Student: The target is a PadR family transcriptional regulator from Actinomycetes: MKRALLPYLVLRQLQEEPAHGYLILARLEQLGVHGVKSGTLYPLLRSMEENGEVTSHWQTADSGPARKVFQLSDQGIAAIELLTEWFSDLDFTEQDEERA

The starting nanobody, numbered sequentially along its chain, is: QVQLVESGGGLVQAGGSLRLSCAASGFTDSLVAMAWFRRAPGKEREFVAAINVRRGRANYADSVKGRFTISRDHAKNTVSLQMNSLRPEDTAVYYCAAISLERVAGFFLYNMEYWGQGTRVTVSA

Predicted structure:
């Protein structure tokens, strides 16, 4: 379940605002998605960038190395819409009769 | 067995219009979305528009919003792209693409699964 949702949750974070990877990790923890490590997140972000769902740029810092900031592309917005409708059509979020 | 066939490309003056079509065949009940991408000379392929084939919701690249409209004919399993107010910058080969239910369920971040051969659009100044 969490693995099916992780790409969607990452795209949703970037829909709220651009973010570097550390901020994405922190926000996933705040959402209750525990145990996501950089070794899982950064290959996922790289795949999203290679596929065209996200783009990135380097942001300078006052000290330390520049940070890579990720943001949604137009294709990424379309991907979120597709995934949102997919989850709405499944028994995952809308057809949960156990809640009713 | 799965095929996407584009048509409707051609030469048009700036400010003109074209309508592209993509006919999909060989799909079972697994088709989830169809999209248009384009590749201009010397550039990478870029997203243009997508439509959810069940609900009809459309999404557009910022560069084409207000000028292009994607639509689907459910009866014919065809997706169209109406391109108005064309600019020389819209010159490209346009590709129809599709994604299946299995691709979406297989974690979602991949390129569109199926692609057409492309149709050329040239917009002269």

Tutor: Nothing here is measured in a lab; structures and outcomes alike are computer predictions.

Student: Will R57Y/N111D, in the binder's CDR2 and CDR3, let it engage the target more strongly? What do the old residues touch?

Tutor: The starting baseline has no reliable placement on the target, so their contacts are unknown. And no, it is predicted to engage less strongly. This design cannot be placed reliably either, leaving the drop unexplained.

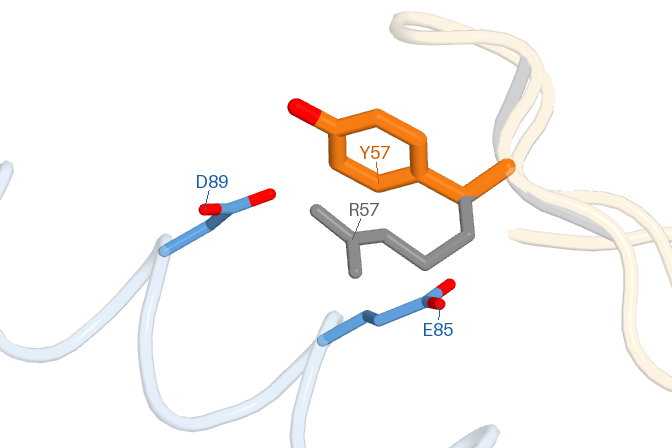
R57Y near target E85 and D89, with the old binder overlaid on the new pose; the old side chain is gray, the new one orange and target residues blue. Dashes in these pictures mark polar contacts in a single prediction; a bond that most other predictions lack is treated as absent in the text.

Student: Any binding penalty from replacing V32 in CDR1, whose partners are also unknown, to give V32F?

Tutor: None is predicted, and no bonus either. The pose remains uncertain with the larger side chain, and the baseline stays.

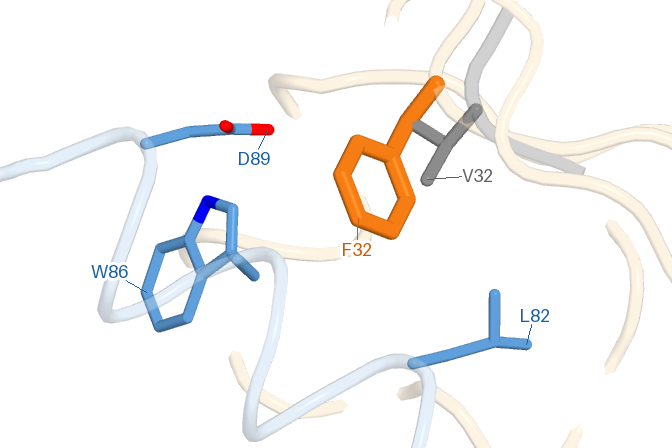
V32F beside target L82, W86 and D89.

Student: Is binding enhanced by F107Y/L109K, at two CDR3 positions with no assigned contacts?

Tutor: No, predicted binding is diminished. Both replacements add polarity to a hydrophobic stretch, which may be the cost, but there is no dependable pose to confirm it.

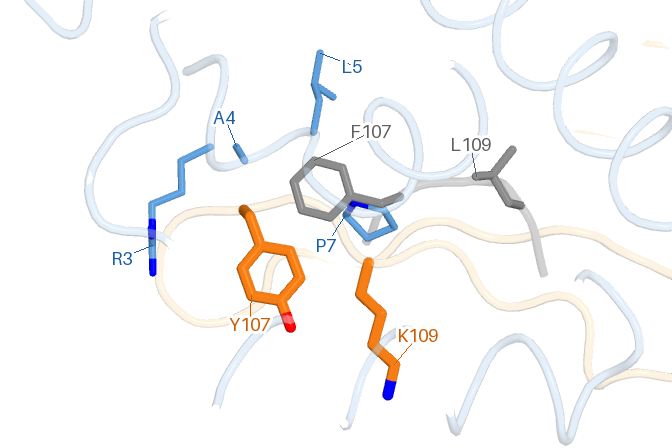
F107Y/L109K near target R3, A4, L5 and P7, with the old binder overlaid on the new pose.

Student: Suppose R57E were introduced, with the arginine's partners still unknown. What would happen to binding?

Tutor: It is expected to weaken. The charge goes from positive to negative, but without a trustworthy pose no particular repulsion can be blamed.

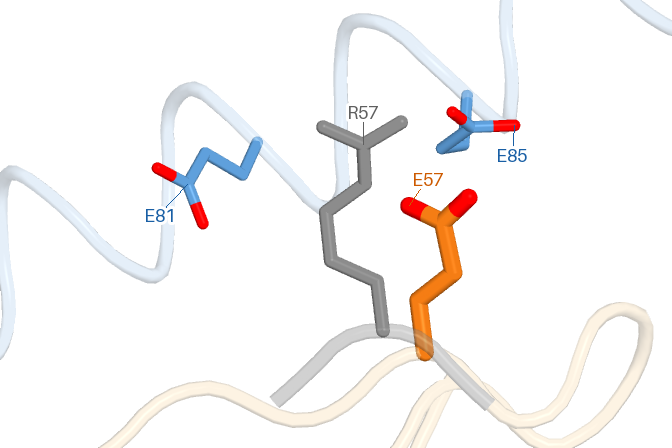
R57E beside target E81 and E85.

Student: Say whether F108W, at another CDR3 position with undetermined contacts, raises binding.

Tutor: It doesn't; it lowers predicted binding. Tryptophan is a bulkier aromatic, though the placement is too uncertain to show whether size is the problem.

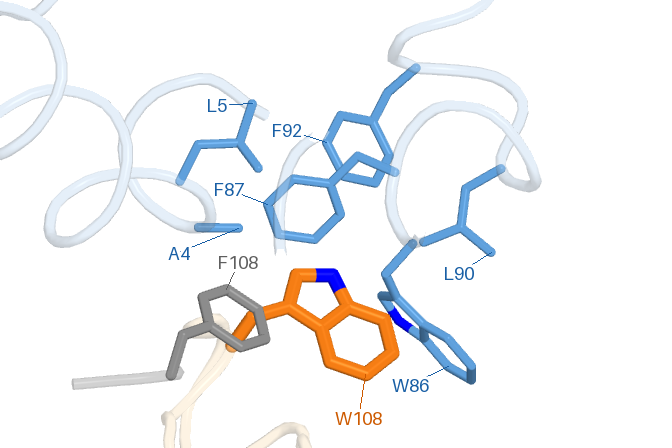
F108W near target A4, L5, W86 and F87, with the old binder overlaid on the new pose.

Student: Binder N59 in CDR2 and M112 in CDR3 also lack known partners. Will N59W/M112F let the binder engage more strongly?

Tutor: Yes, far more strongly in the prediction, and this becomes the baseline. A credible pose emerges, with W59 lying against the target's helical A78, E81, L82 and E85 and hydrogen bonding to E81. Binder F112 has no consistent contact. The broad tryptophan ring plausibly helps seat the binder, but the two replacements share the credit.

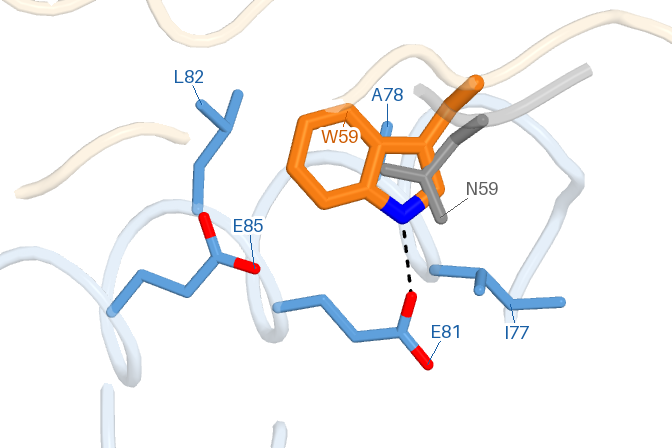
N59W beside target A78, E81, L82 and E85.

Student: Binder W59 covers that helical patch, and F108 touches target L83. Any penalty from W59L/F108W?

Tutor: Yes, a large predicted penalty, and the pose becomes unreliable. Leucine lacks tryptophan's breadth and side-chain hydrogen bond, but F108W is unfavorable alone in the starting design, so either could contribute.

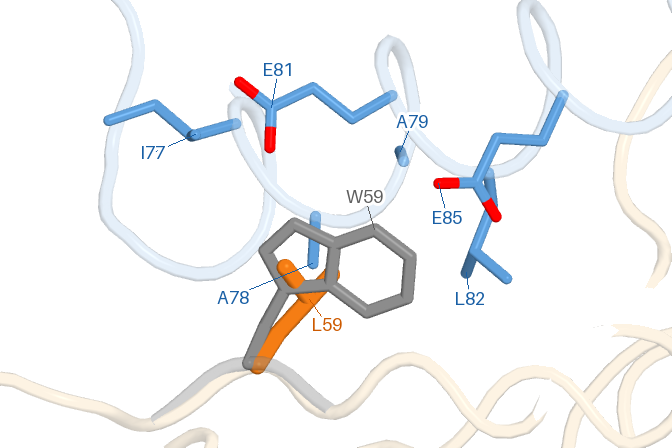
W59L overlaid on the earlier design's pose, near target A78, E81, L82 and E85.

Student: Starting from those same contacts, is binding enhanced by W59N/F108M?

Tutor: No, modelled binding is greatly diminished, with no convincing placement. This baseline may depend on one or both aromatic rings; the design cannot separate them.

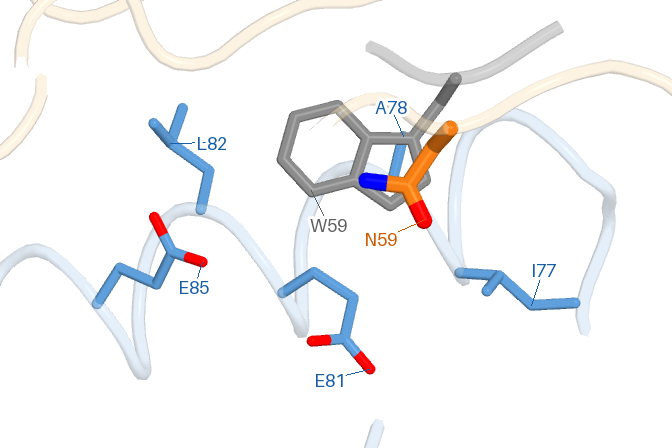
W59N beside target A78, E81, L82 and E85.

Student: Binder L109 also rests against target L83. What would happen with L109V?

Tutor: Predicted binding would weaken sharply. The binder no longer settles into a clear pose. Perhaps the shorter, beta-branched valine cannot reach as far, or it alters the shape of CDR3.

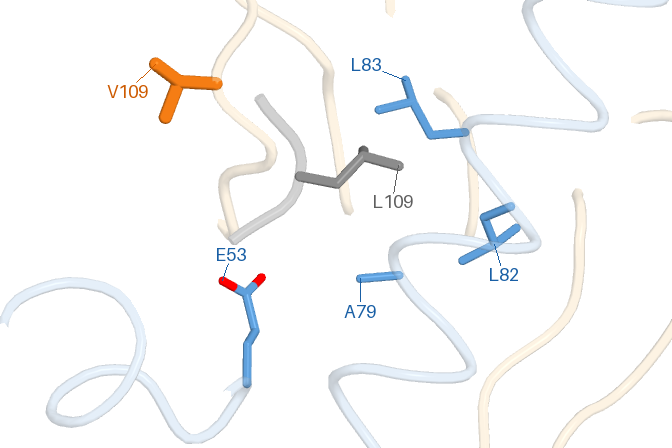
L109V overlaid on the earlier design's pose, near target E53, A79, L82 and L83.

Student: Binder R57 forms salt bridges with target E81 and E85. Say whether R57N raises binding.

Tutor: It doesn't; computed binding falls. N57 hydrogen bonds to target E85, and binder F107 gains contact with target L5, but the salt bridges are gone. A positive charge seems to suit this acidic patch, consistent with R57E.

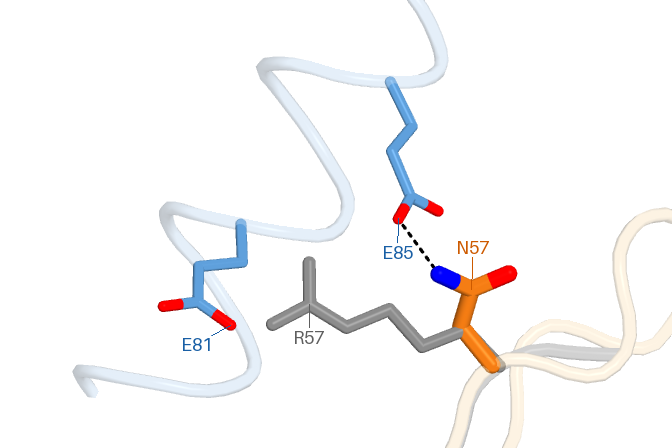
R57N beside target E81 and E85.

Student: Binder A33 in CDR1 touches target L82, part of the patch under W59. Will A33W/W59L strengthen engagement?

Tutor: No, it is predicted to be far weaker, and the placement turns uncertain. Tryptophan may overcrowd alanine's small space, although the effect of W59L cannot be separated out.

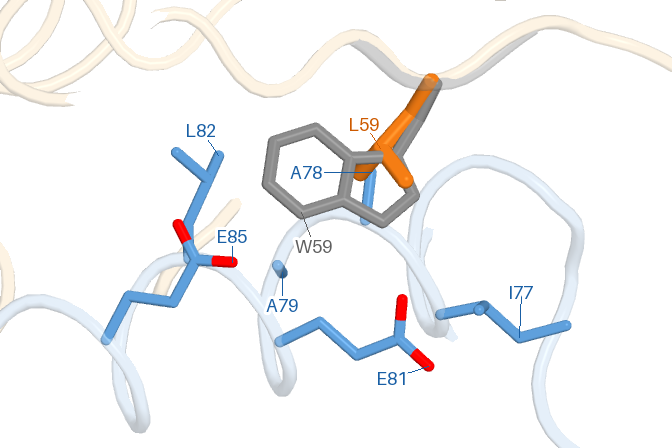
W59L superimposed on the earlier design's pose, beside target A78, E81, L82 and E85.

Student: Binder Y110 in CDR3 lies against target M48 and E53, with backbone hydrogen bonds to N51 and E53. Any penalty from Y110L?

Tutor: None; it's a predicted bonus, and the baseline takes it on. L110 keeps the backbone hydrogen bond to target E53 and now meets A79. A smaller, nonpolar side chain may fit better against that helix.

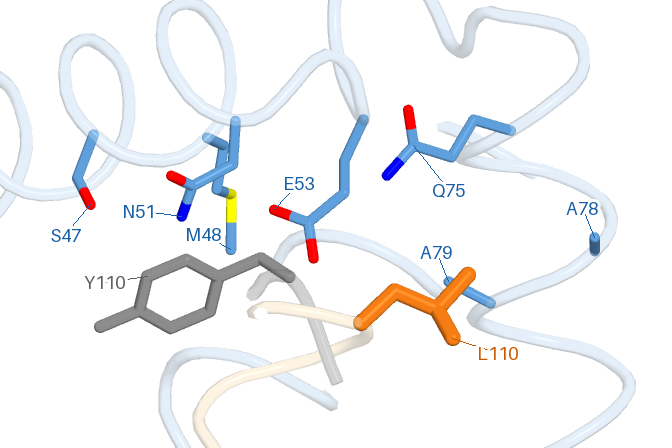
Y110L among target M48, N51, E53 and A79.

Student: Binder V32 and, in CDR3, L101 both contact target W86. Is binding enhanced by V32D/L101T?

Tutor: No, it is diminished in the model. D32 still meets target W86 and binder N52 picks up L82, but T101 has no lasting contact. Charged or polar side chains are probably poorer partners for the tryptophan ring.

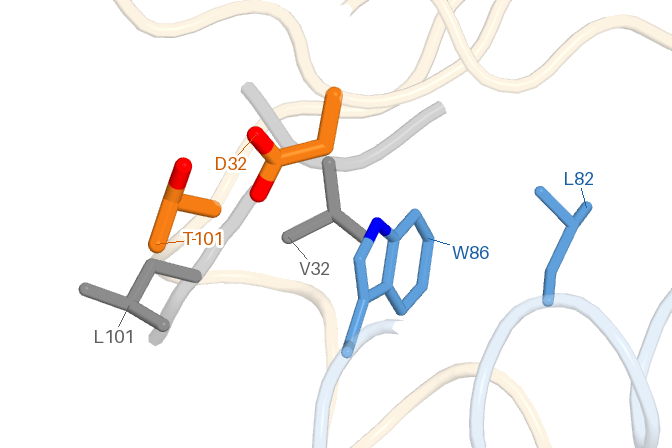
V32D/L101T beside target L82 and W86.

Student: Binder V104 in CDR3 also touches target W86, while W59 holds its helical patch. Suppose W59I/V104F were introduced?

Tutor: Binding is expected to weaken greatly. I59 keeps target A78, E81 and L82 but loses E85 and the hydrogen bond. F104 spreads over target L82, L83 and W86, while binder V32 and A33 lose their hold on W86 and L82. Despite contacts gained elsewhere, the new ring may be crowding out CDR1, and the isoleucine may contribute too.

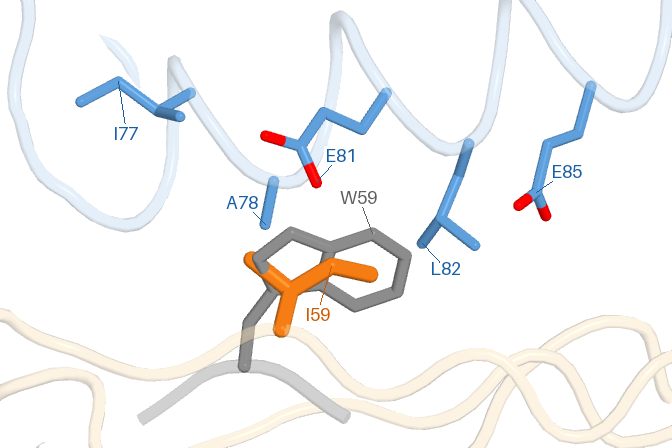
W59I beside target A78, E81, L82 and E85.

Student: In this baseline, binder L109 touches target P7, and L110 meets A79 and E53. Say whether L109R/L110N raises binding.

Tutor: It doesn't; it lowers modelled binding. R109 only grazes target S47, and N110 just brushes N51. Binder F47 gains target A78, apparently too little to offset the lost hydrophobic packing.

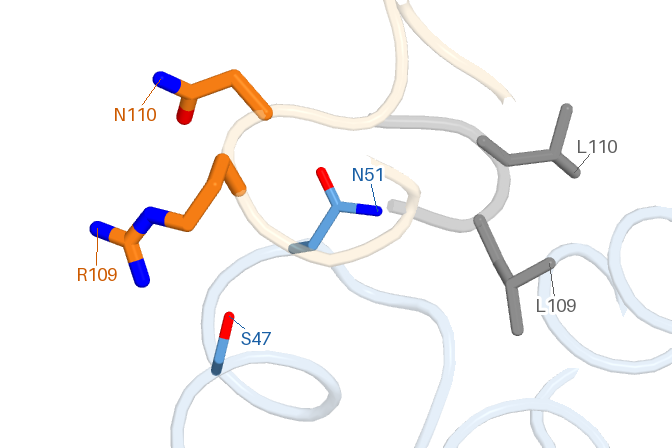
L109R/L110N near target S47 and N51, with the old binder overlaid on the new pose.

Student: With binder W59 still on target A78, E81, L82 and E85, and V104 on W86, will W59N/V104P let it engage more strongly?

Tutor: Yes, more strongly by prediction, making this the baseline. N59 touches target A78 and E81, while P104 makes no persistent contact. The pose shifts, bringing binder V32 and N52 onto target L82 and F47 onto A78. Proline may stiffen CDR3 in a useful shape that makes the tryptophan dispensable, but no design tests it alone.

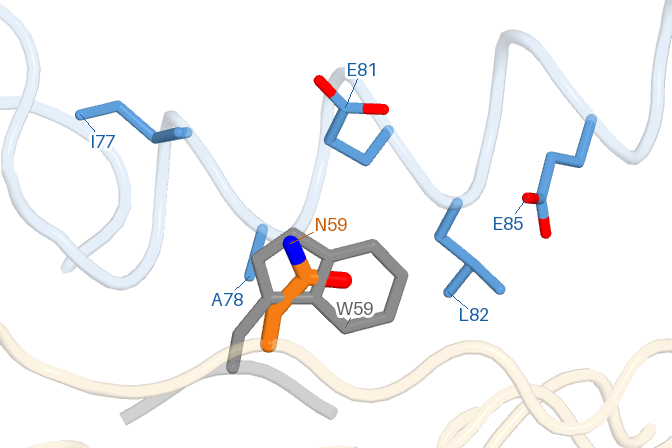
W59N near target A78, E81, L82 and E85.

Student: Binder L110 now nestles against target A79, L82 and L83. Any penalty from L110R?

Tutor: Yes, a heavy predicted penalty, with no reliable pose left. That nonpolar patch probably cannot accommodate a long, charged side chain.

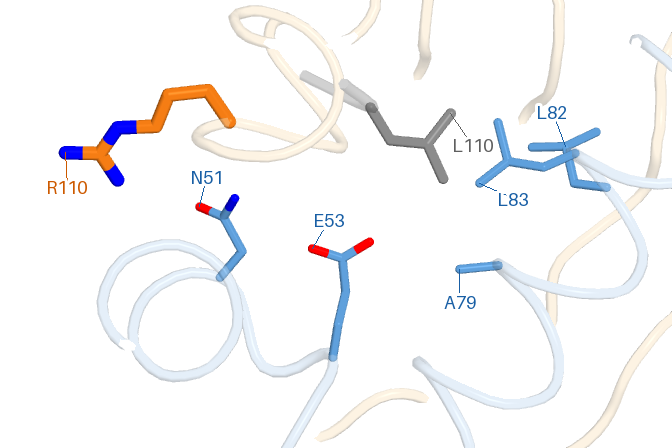
L110R overlaid on the earlier design's pose, near target A79, L82 and L83.

Student: Binder N52 in CDR2 touches target L82 and hydrogen bonds to E85. Binder F108 contacts target A4, L5 and F87, with a backbone-to-backbone hydrogen bond to A4. Is binding enhanced by N52S/F108M?

Tutor: No, predicted binding is essentially unaltered, so the baseline stays. Both hydrogen bonds survive, and M108 lies against target A4, W86 and F87. Methionine seems an adequate hydrophobic substitute here, and contacts gained and lost elsewhere may balance.

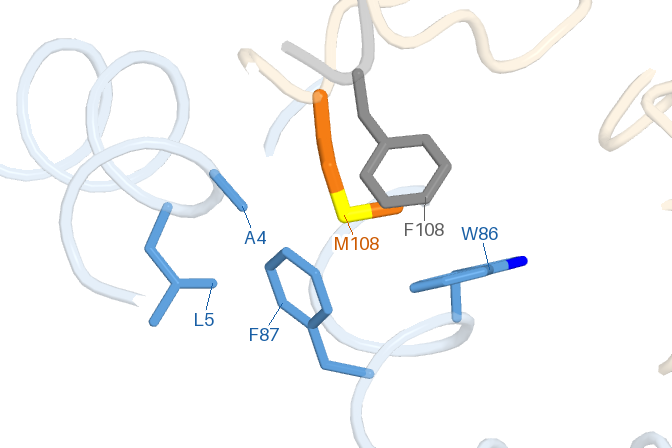
F108M among target A4, L5, W86 and F87.

Student: Binder V32 touches target L82 and W86, and F112 now rests on N51, E53 and Q75. What would V32F/F112L do?

Tutor: It would weaken predicted binding sharply. F32 keeps both partners, but L112 only skims target Q75, and binder N52 and R54 lose packing against L82 and D89, respectively. Losing the ring at 112 is a plausible cause, although V32F's neutral result in the starting design may not carry over to this pose.

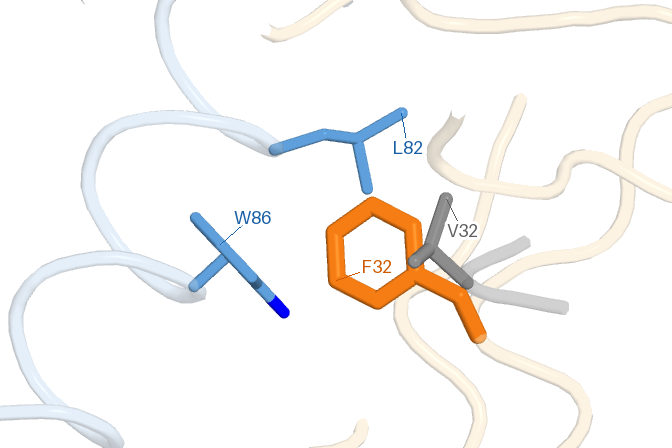
V32F beside target L82 and W86.

Student: Which design comes out best overall?

Tutor: The one carrying V104P/Y110L/M112F, with position 59 back to asparagine. It is predicted to bind far better than the start, with moderate confidence in its interface: QVQLVESGGGLVQAGGSLRLSCAASGFTDSLVAMAWFRRAPGKEREFVAAINVRRGRANYADSVKGRFTISRDHAKNTVSLQMNSLRPEDTAVYYCAAISLERPAGFFLLNFEYWGQGTRVTVSA

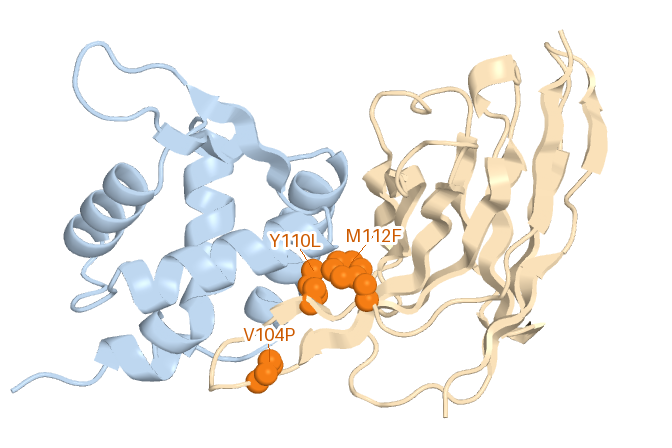
The whole final complex, with the target pale blue, the binder pale orange and side chains that differ from the start as orange spheres.

Student: What does this target want from a binder?

Tutor: The predictions favor hydrophobic cover for the target helix bearing A79, L82, L83 and W86, supplied by binder V32, A33, L101 and especially L110. Binder F107, F108 and L109 extend that cover to the target's N-terminal helix, while an aromatic F112 meets target N51, E53 and Q75.

They also favor positive charge along the acidic edge, where binder R57 pairs with target E85, and binder R54 and R55 with target D89. Binder position 59 depends on context: tryptophan does well alongside V104, and asparagine alongside P104.

They disfavor removing the binder's positive charge at 57, enlarging 108 to tryptophan, shortening 109 to valine or putting arginine at 110. Paired replacements suggest, less directly, avoiding polar side chains in the hydrophobic cover, bulky rings at 33 and 104, and loss of the ring at 112.